Reshaping a nanobody interface against WD repeat and SOCS box-containing protein 1

The starting design is a nanobody that sits against a patch of strands and loops on WD repeat and SOCS box-containing protein 1 from Ovalentaria, using its framework and all three CDR loops. Structures and outcomes here all come from computation, not from an assay.

Target sequence: MPKGLFRGSLAPEPPGQSVFLWNMDKYTLIRKLEGHHNDVVSCEFSPDGALLATASYDTRVIVWDHHKATILLELGHLFPPPSPIFAGGANDRWVRSVSFCPDGRHIASITDDKLVRFWSIEERAPQAIASVSNGLCCAFSSEGSVLAAGTRDGSVHLWECPRSIASLQHMCRMALRRVMATQQVEALAIPTPLRDYLTYKVI

Starting nanobody: QVQLQESGGGLVQAGGSLRLSCAASGSISSKSVTTWYRQAPGKQREWVATMLSNGNTDYASSVEGRFTLSRDNAKNTVYLQMNSLKPEDTAVYYCNLYNNGREYWGQGTQVTVSS

Modelled complex:
Amino acid sequence: MPKGLFRGSLAPEPPGQSVFLWNMDKYTLIRKLEGHHNDVVSCEFSPDGALLATASYDTRVIVWDHHKATILLELGHLFPPPSPIFAGGANDRWVRSVSFCPDGRHIASITDDKLVRFWSIEERAPQAIASVSNGLCCAFSSEGSVLAAGTRDGSVHLWECPRSIASLQHMCRMALRRVMATQQVEALAIPTPLRDYLTYKVI
Amino acid sequence: QVQLQESGGGLVQAGGSLRLSCAASGSISSKSVTTWYRQAPGKQREWVATMLSNGNTDYASSVEGRFTLSRDNAKNTVYLQMNSLKPEDTAVYYCNLYNNGREYWGQGTQVTVSS
């Protein structure tokens, strides 16, 4: 079903905490994703379309199984997440931007602490950190070897990304998940460990 | 639960050295990542250095060549060796740990470098 590739859109509301997923063939709302506690300002699908990363002023990047509307992991949050505070005080953990690496295994984030972080989803920790003042957005090159960040003063900063070699299993997972939603994988007659891997319950 | 304790701060003359320690207690992943930050009075907190899970280290340009990270895995402790200290290095130094998807902070240790 080639028209079944869904695309999400960011639709911040007051308080701006929800993410809306739309069917762009039918122009209908598919679902809302709820879990952020402050403005959601950036989102991007994984390269296989199976995952969605969202960035929020609640200090977190959330990675979702958007087919099931479930949270798979959270990066960079404080527990409990801080309440929304807008009274001029710096909350240097607001996440301004998120990007999924084309390898499907890494995420870049920009926060108000003047850092760009290159996260390993498997390790749930940064594999590289760099300074960038007033960063607003970031994006990977199409092959994932370069990360670009744009700043408020109009400069663009580039970094070579740490090298990683994806396993054959992960490359096969991404190929399958480009054409299968989570519910379709769950319906396969396959062993539970493989089903858990293909649905990203195991990274 | 994970708890962090910084130690090793103090008063030192310019050109001197200090070694800060960040000791972690609790269940620590082999993939954990330790970061040092510092905050001078009236300034925003700034990143200083990071010890990645594979042992690789990254440093802010303001401290590169003068500060060195090391780790004692038996003690779950990361050290920040600070050499050739300058008055501009005066700050409260904070240890930060990413462990199993969670971020933890220590209470901070004061470093004062006199001219």

Numbering is sequential along each chain. The binder's Lys31, Val33, Thr50 and Leu52 lie along the target stretch from Glu123 to Ile129. Its framework Tyr37 hydrogen-bonds to target Arg117, while its Arg45 and Glu103 form salt bridges with target Asp92 and Arg93. All substitutions are in the binder.

The first round is p.Gly101Ile/p.Glu103Leu, in CDR3. Gly101 grazes target Glu74, His77 and Arg124, and Glu103 rests on target Leu78 while pairing with Arg93. Should these substitutions be made, predicted recognition will deteriorate sharply. No reliable pose emerges; crowding at 101 or the lost charge pair could be responsible.

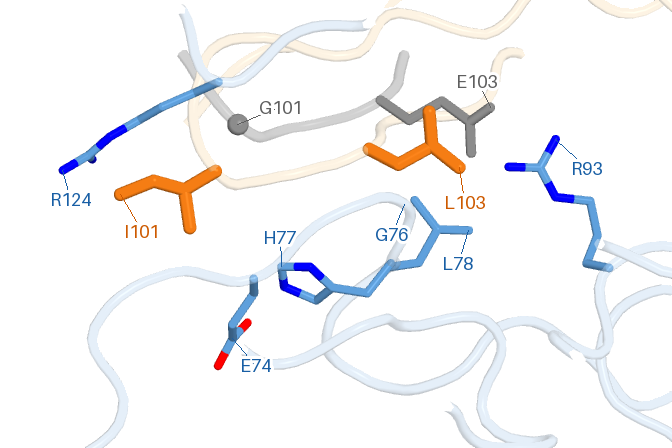
p.Gly101Ile/p.Glu103Leu near target His77, Leu78 and Arg93, with old side chains gray, new ones orange and target residues blue. The close-ups each come from a single predicted structure, whose polar contacts are dashed; a bond that most other predictions lack is treated as absent in the text.

In p.Leu52Glu/p.Asn100Leu, the CDR2 leucine lies against target Gln127 and the CDR3 asparagine brushes target Arg124. Binding-wise, the variant is predicted to be severely impaired. Its placement is uncertain, though a carboxylate may be costly where leucine offered nonpolar contact.

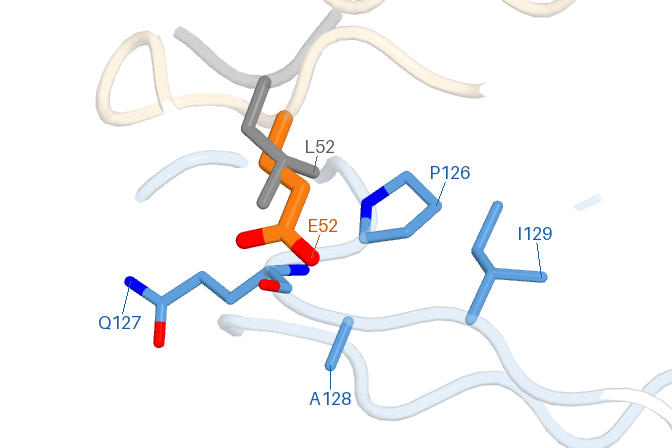
p.Leu52Glu, laid onto the earlier pose, beside target Pro126 to Ile129.

Next is p.Val33Gln/p.Thr50Ser. Val33 in CDR1 touches target Ala125 and Pro126, and Thr50 in CDR2 touches target Ile129. Set against the running best, the variant is a roughly equivalent binder in the model and is not kept. Gln33 retains Pro126, while Ser50 hardly reaches Ile129. The pose shifts, and new CDR2 contacts may offset lost hydrogen bonds from Tyr37 and Ser53.

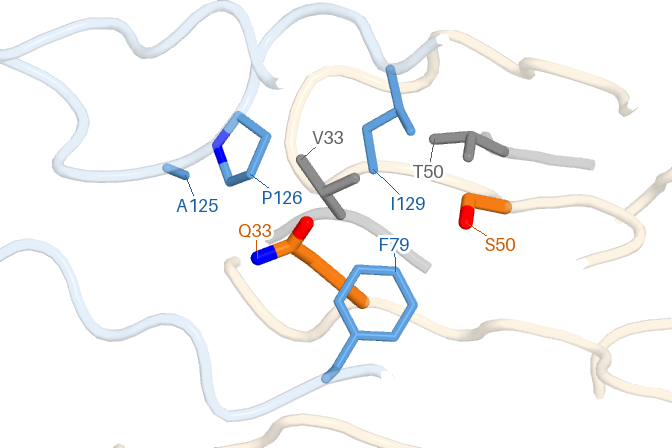
p.Val33Gln/p.Thr50Ser with target Ala125, Pro126 and Ile129.

With p.Leu52Ser/p.Gly101Leu, the leucine against target Gln127 shrinks and the glycine near target Arg124 grows. Once these changes are made, the predicted interaction is badly undermined. No dependable pose forms, perhaps because serine covers too little surface or leucine finds too little room.

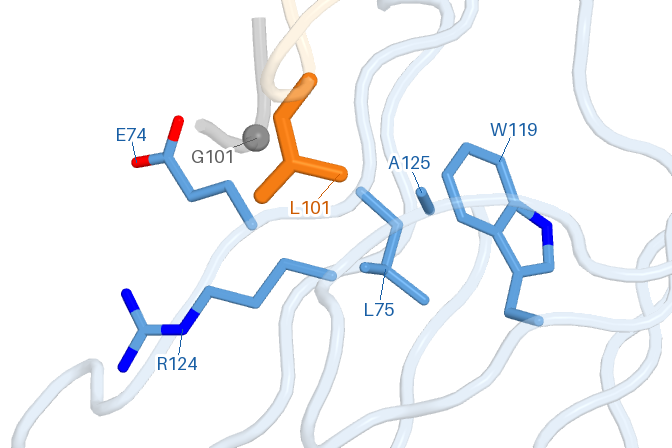
p.Gly101Leu with target Glu74, Trp119 and Arg124.

The pair p.Asn96Ile/p.Tyr98Met alters CDR3. Asn96 has no steady partner; Tyr98 hydrogen-bonds to target Arg117 and lies against Trp119 and Pro126. The pair is predicted to help binding greatly and becomes the running best. Ile96 grazes target Arg93, Met98 rests on Trp119, and binder Tyr37 gains a hydrogen bond to target Asp113. These nonpolar side chains may seat the loop better, but the contacts do not fully explain so large a gain.

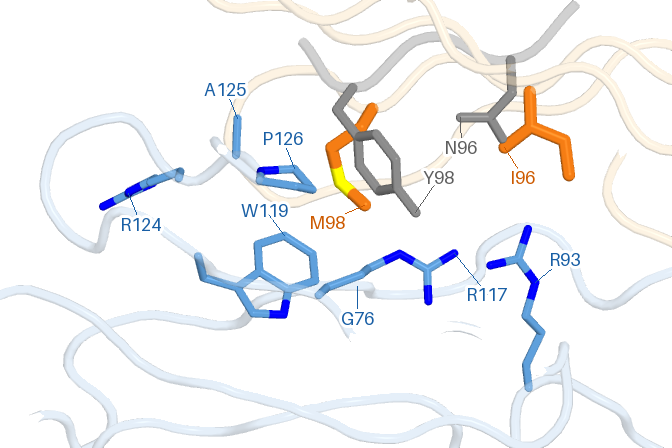
p.Asn96Ile/p.Tyr98Met with target Arg93, Arg117 and Trp119.

On this background comes p.Asp58Trp/p.Glu103Ser. Asp58 in CDR2 touches target Ile129; Glu103 pairs with target Arg93 and bonds backbone to backbone with His77. The variant is expected to grip far more loosely than the running best. Trp58 still meets Ile129, and Ser103 hydrogen-bonds to the backbone of target Gly76 and His77. The missing salt bridge is a plausible cost, though tryptophan's bulk may contribute.

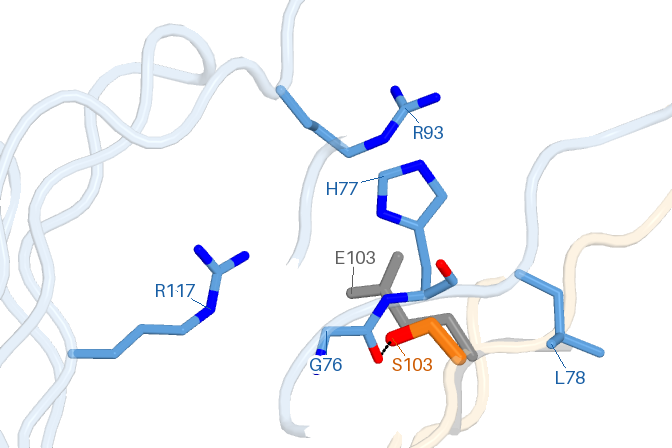
p.Glu103Ser with target Gly76, His77 and Arg93.

In p.Gly101Pro/p.Arg102Gly, the old glycine makes backbone hydrogen bonds with target Gly76 and Arg124, and the arginine skims target His77. With both replaced, computed recognition deteriorates steeply, and no pose is trustworthy. Proline lacks an amide hydrogen and restricts the backbone, which could disrupt this pairing; a glycine at 102 may also loosen the loop.

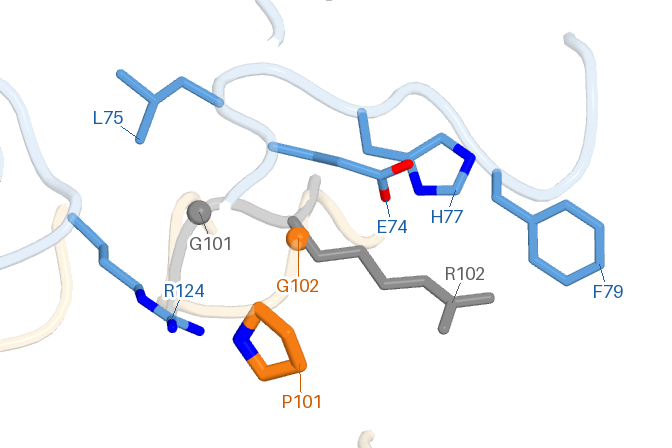
p.Gly101Pro/p.Arg102Gly, laid onto the earlier pose, near target His77 and Arg124.

The following round, p.Leu52Tyr/p.Arg102Val, replaces the leucine on target Gln127 and that same arginine near His77. Predicted binding is improved, and both substitutions are carried forward. Tyr52 spans target Pro126 to Ile129 and hydrogen-bonds to the Ile129 backbone, while Val102 settles against His77. A broad ring probably suits this stretch, and a branched valine may favor an extended CDR3 backbone.

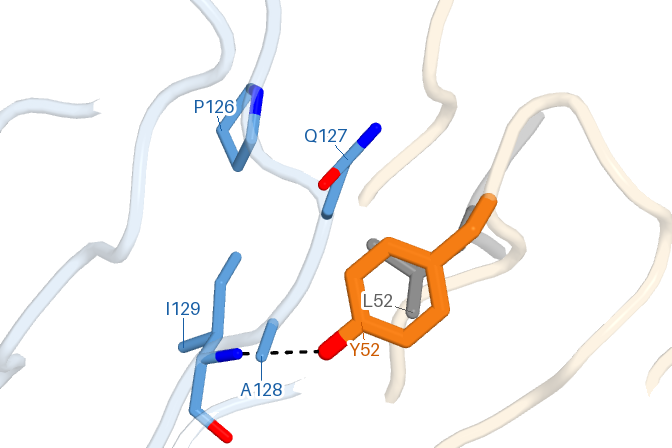
p.Leu52Tyr beside target Pro126, Gln127, Ala128 and Ile129.

Then p.Tyr52Phe/p.Asp58Gln removes that tyrosine's hydroxyl and replaces an aspartate that now only grazes target Ile129. The variant is a stronger predicted binder and becomes the running best. Phe52 covers the same stretch, while Gln58 touches Ile129 and takes over bonding to its backbone. The hydroxyl appears dispensable, and the longer, neutral glutamine may suit this neighborhood better than aspartate.

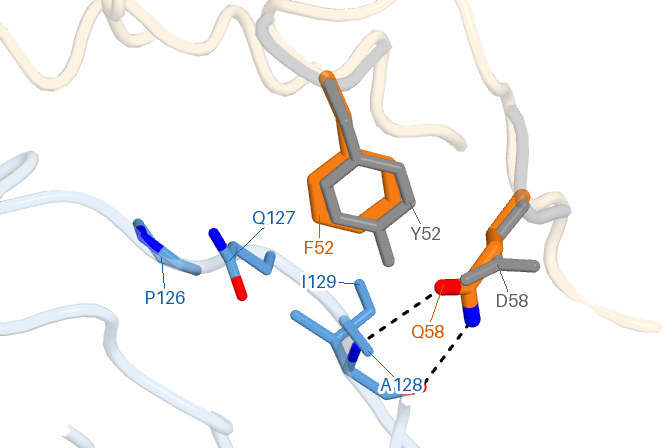
p.Tyr52Phe/p.Asp58Gln along target Pro126 to Ile129.

In p.Glu103Ser/p.Tyr104Leu, the glutamate starts out paired with target Arg93, against Leu78 and backbone-bonded to His77 and Phe79; the tyrosine leans on Phe79. Once both are replaced, the modelled interaction is greatly weakened. Ser103 just reaches target Gly76, Leu104 has no steady partner, and binder Gly101 loses its bonds to Gly76 and His77. The loop seems to peel away from the target strand.

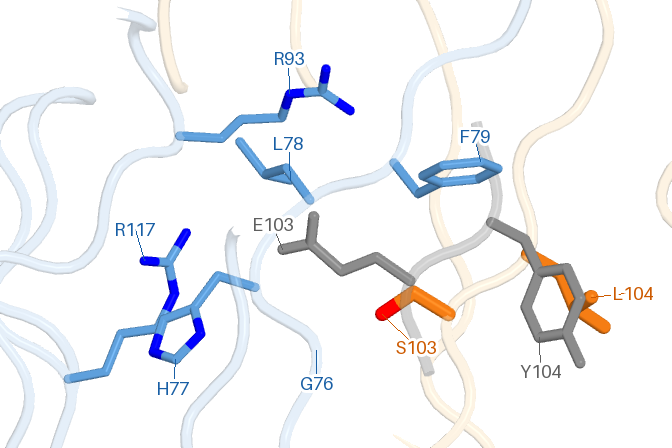
p.Glu103Ser/p.Tyr104Leu with target His77, Phe79 and Arg93.

The pair p.Gly101Asp/p.Glu103Gln moves a negative charge along CDR3, changing both residues that bond to the backbone around target His77. It is predicted to hurt binding heavily. The pose shifts: Asp101 forms a salt bridge with target Arg124, and Gln103 bonds to the Gly76 backbone. The new charge pair apparently cannot repay the loss of the original backbone pairing and the Arg93 bridge.

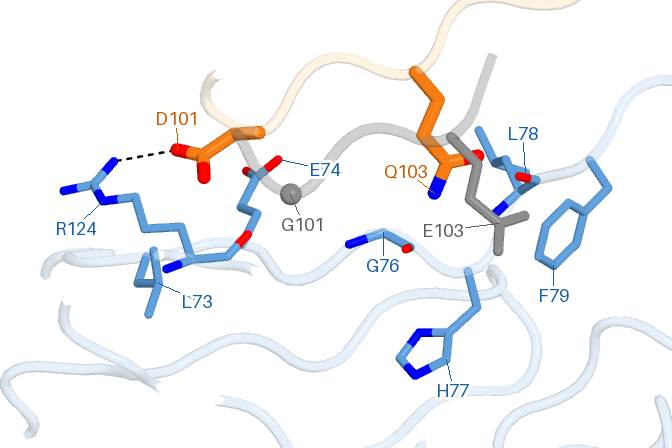
p.Gly101Asp/p.Glu103Gln with target Gly76, His77 and Arg124.

With p.Thr50Gln/p.Val102Gln, glutamines replace a threonine lightly touching target Ile129 and a valine nestled against target His77 and Phe79. The expected grip is much looser than that of the running best. No convincing pose remains; the longer polar chains may crowd position 50 or forfeit valine's fit against the rings.

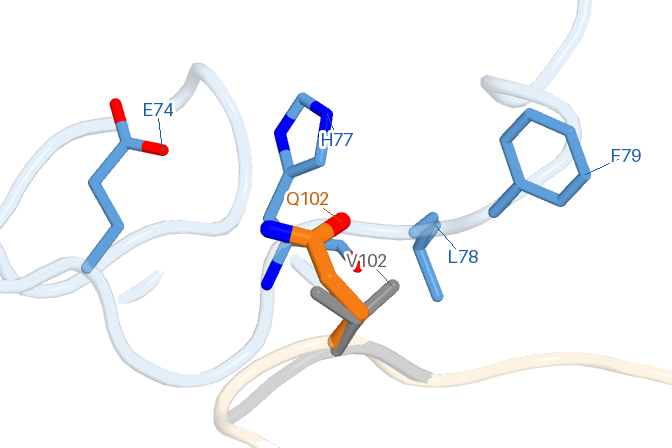
p.Val102Gln, laid onto the earlier pose, near target His77 and Phe79.

The round p.Phe52Leu/p.Met98Tyr restores two starting residues. Phe52 covers target Pro126 to Ile129, and Met98 touches target Trp119, Ala125 and Pro126. Predicted recognition continues essentially unaltered, and the running best stays. Leu52 reaches only Gln127 and Ala128, while Tyr98 regains its bond to target Arg117. The changes may offset each other, or the earlier gains may owe much to the substitutions that accompanied Met98 and the ring at 52.

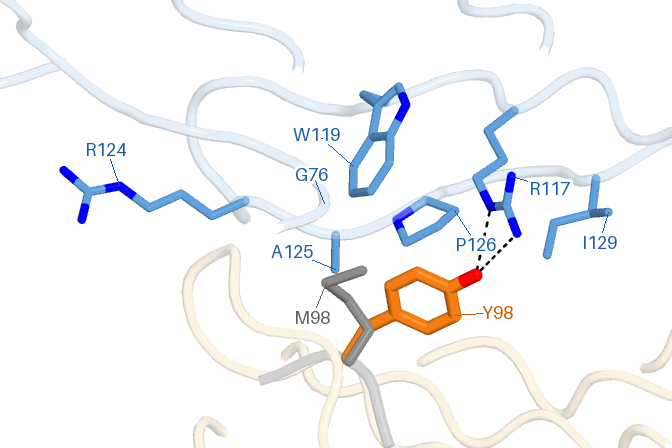
p.Met98Tyr with target Arg117, Trp119 and Pro126.

In p.Phe52Ala/p.Glu103Asp, the ring along target Pro126 to Ile129 is removed and the partner of target Arg93 is shortened. Modelled binding is strongly impaired, with no credible pose. Alanine presumably leaves the strand uncovered, and aspartate may keep the charge without the necessary reach.

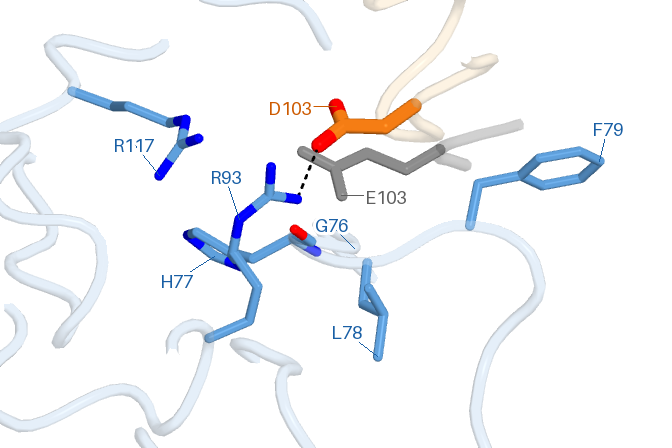
p.Glu103Asp with target His77, Leu78 and Arg93.

The pair p.Lys31Tyr/p.Gln58Leu replaces a CDR1 lysine salt-bridged to target Glu123 and the glutamine bonded to the target Ile129 backbone. The variant is computed to bind about as well as the running best and is not adopted. Tyr31 and Leu58 still lie against those same partners, suggesting that surface contact can stand in for both polar bonds.

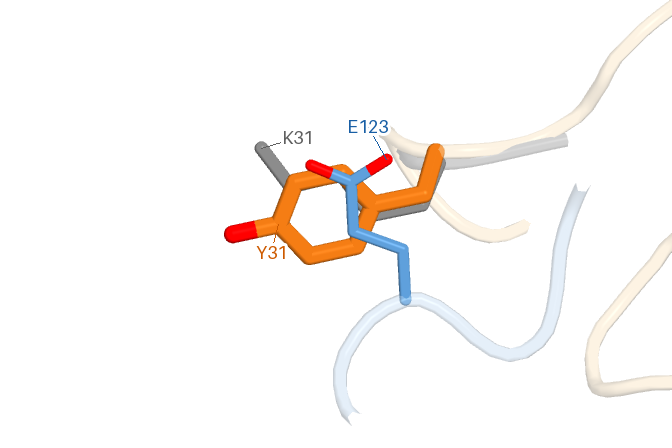
p.Lys31Tyr beside target Glu123.

In p.Glu103Arg/p.Tyr104Ser, the charge facing target Arg93 is reversed and the ring against target Phe79 is removed. The predicted interaction is roughly preserved, leaving the running best in place. The pose shifts: Arg103 lies against target Gly76 and bonds to the Leu78 backbone, Ser104 has no steady partner, and binder Tyr37 and Arg45 engage Phe79. The Arg93 bridge thus seems dispensable when another arrangement compensates.

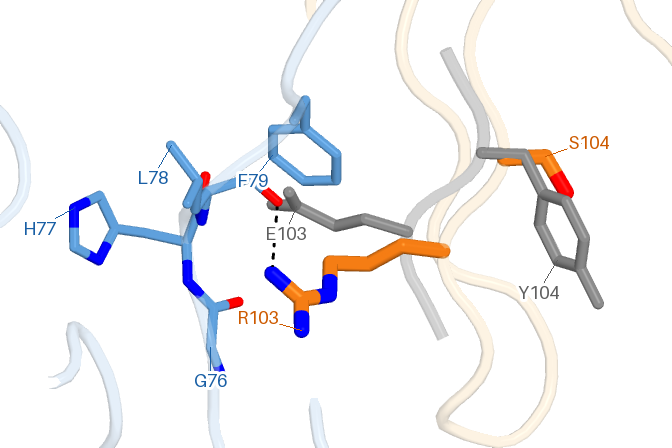
p.Glu103Arg/p.Tyr104Ser near target Gly76 to Phe79, with the old binder laid onto the new pose.

The overall best design carries p.Leu52Phe/p.Asp58Gln/p.Asn96Ile/p.Tyr98Met/p.Arg102Val. It is predicted to bind far better than the start, through a confidently modelled interface.

Final nanobody: QVQLQESGGGLVQAGGSLRLSCAASGSISSKSVTTWYRQAPGKQREWVATMFSNGNTQYASSVEGRFTLSRDNAKNTVYLQMNSLKPEDTAVYYCILMNNGVEYWGQGTQVTVSS

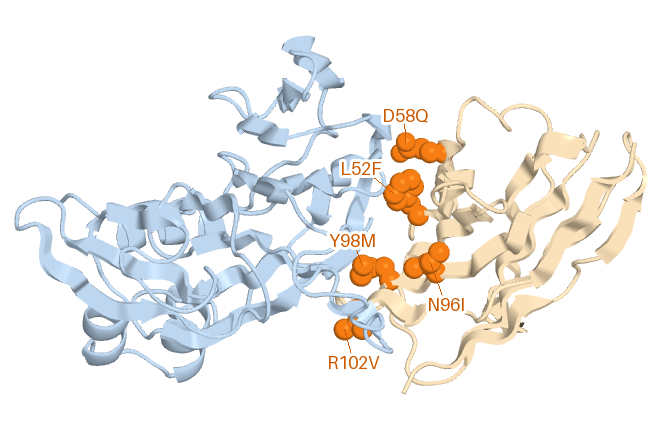
The final complex, with target pale blue, binder pale orange and side chains that differ from the start as orange spheres.

For this target, the predictions favor a CDR3 that pairs backbone to backbone with the Gly76 to Phe79 stretch. Binder position 101 is best left as glycine, with compact valine at 102 and glutamate at 103 reaching target Arg93. Isoleucine at 96 and methionine or tyrosine at 98, against target Trp119, accompany this arrangement. Along target Pro126 to Ile129, the predictions favor a large hydrophobic residue at binder position 52 and neutral glutamine or leucine at 58. Framework Tyr37, Arg45 and Trp47 supply supporting contacts, while position 31 appears more permissive.

The predictions disfavor replacing Gly101, putting small or acidic residues at 52, and introducing glutamine at both 50 and 102. They also disfavor leucine, serine, glutamine or aspartate at 103, where arginine is tolerated in a shifted pose. Because every substitution came with a partner, these preferences are firmer for the combinations than for any single residue.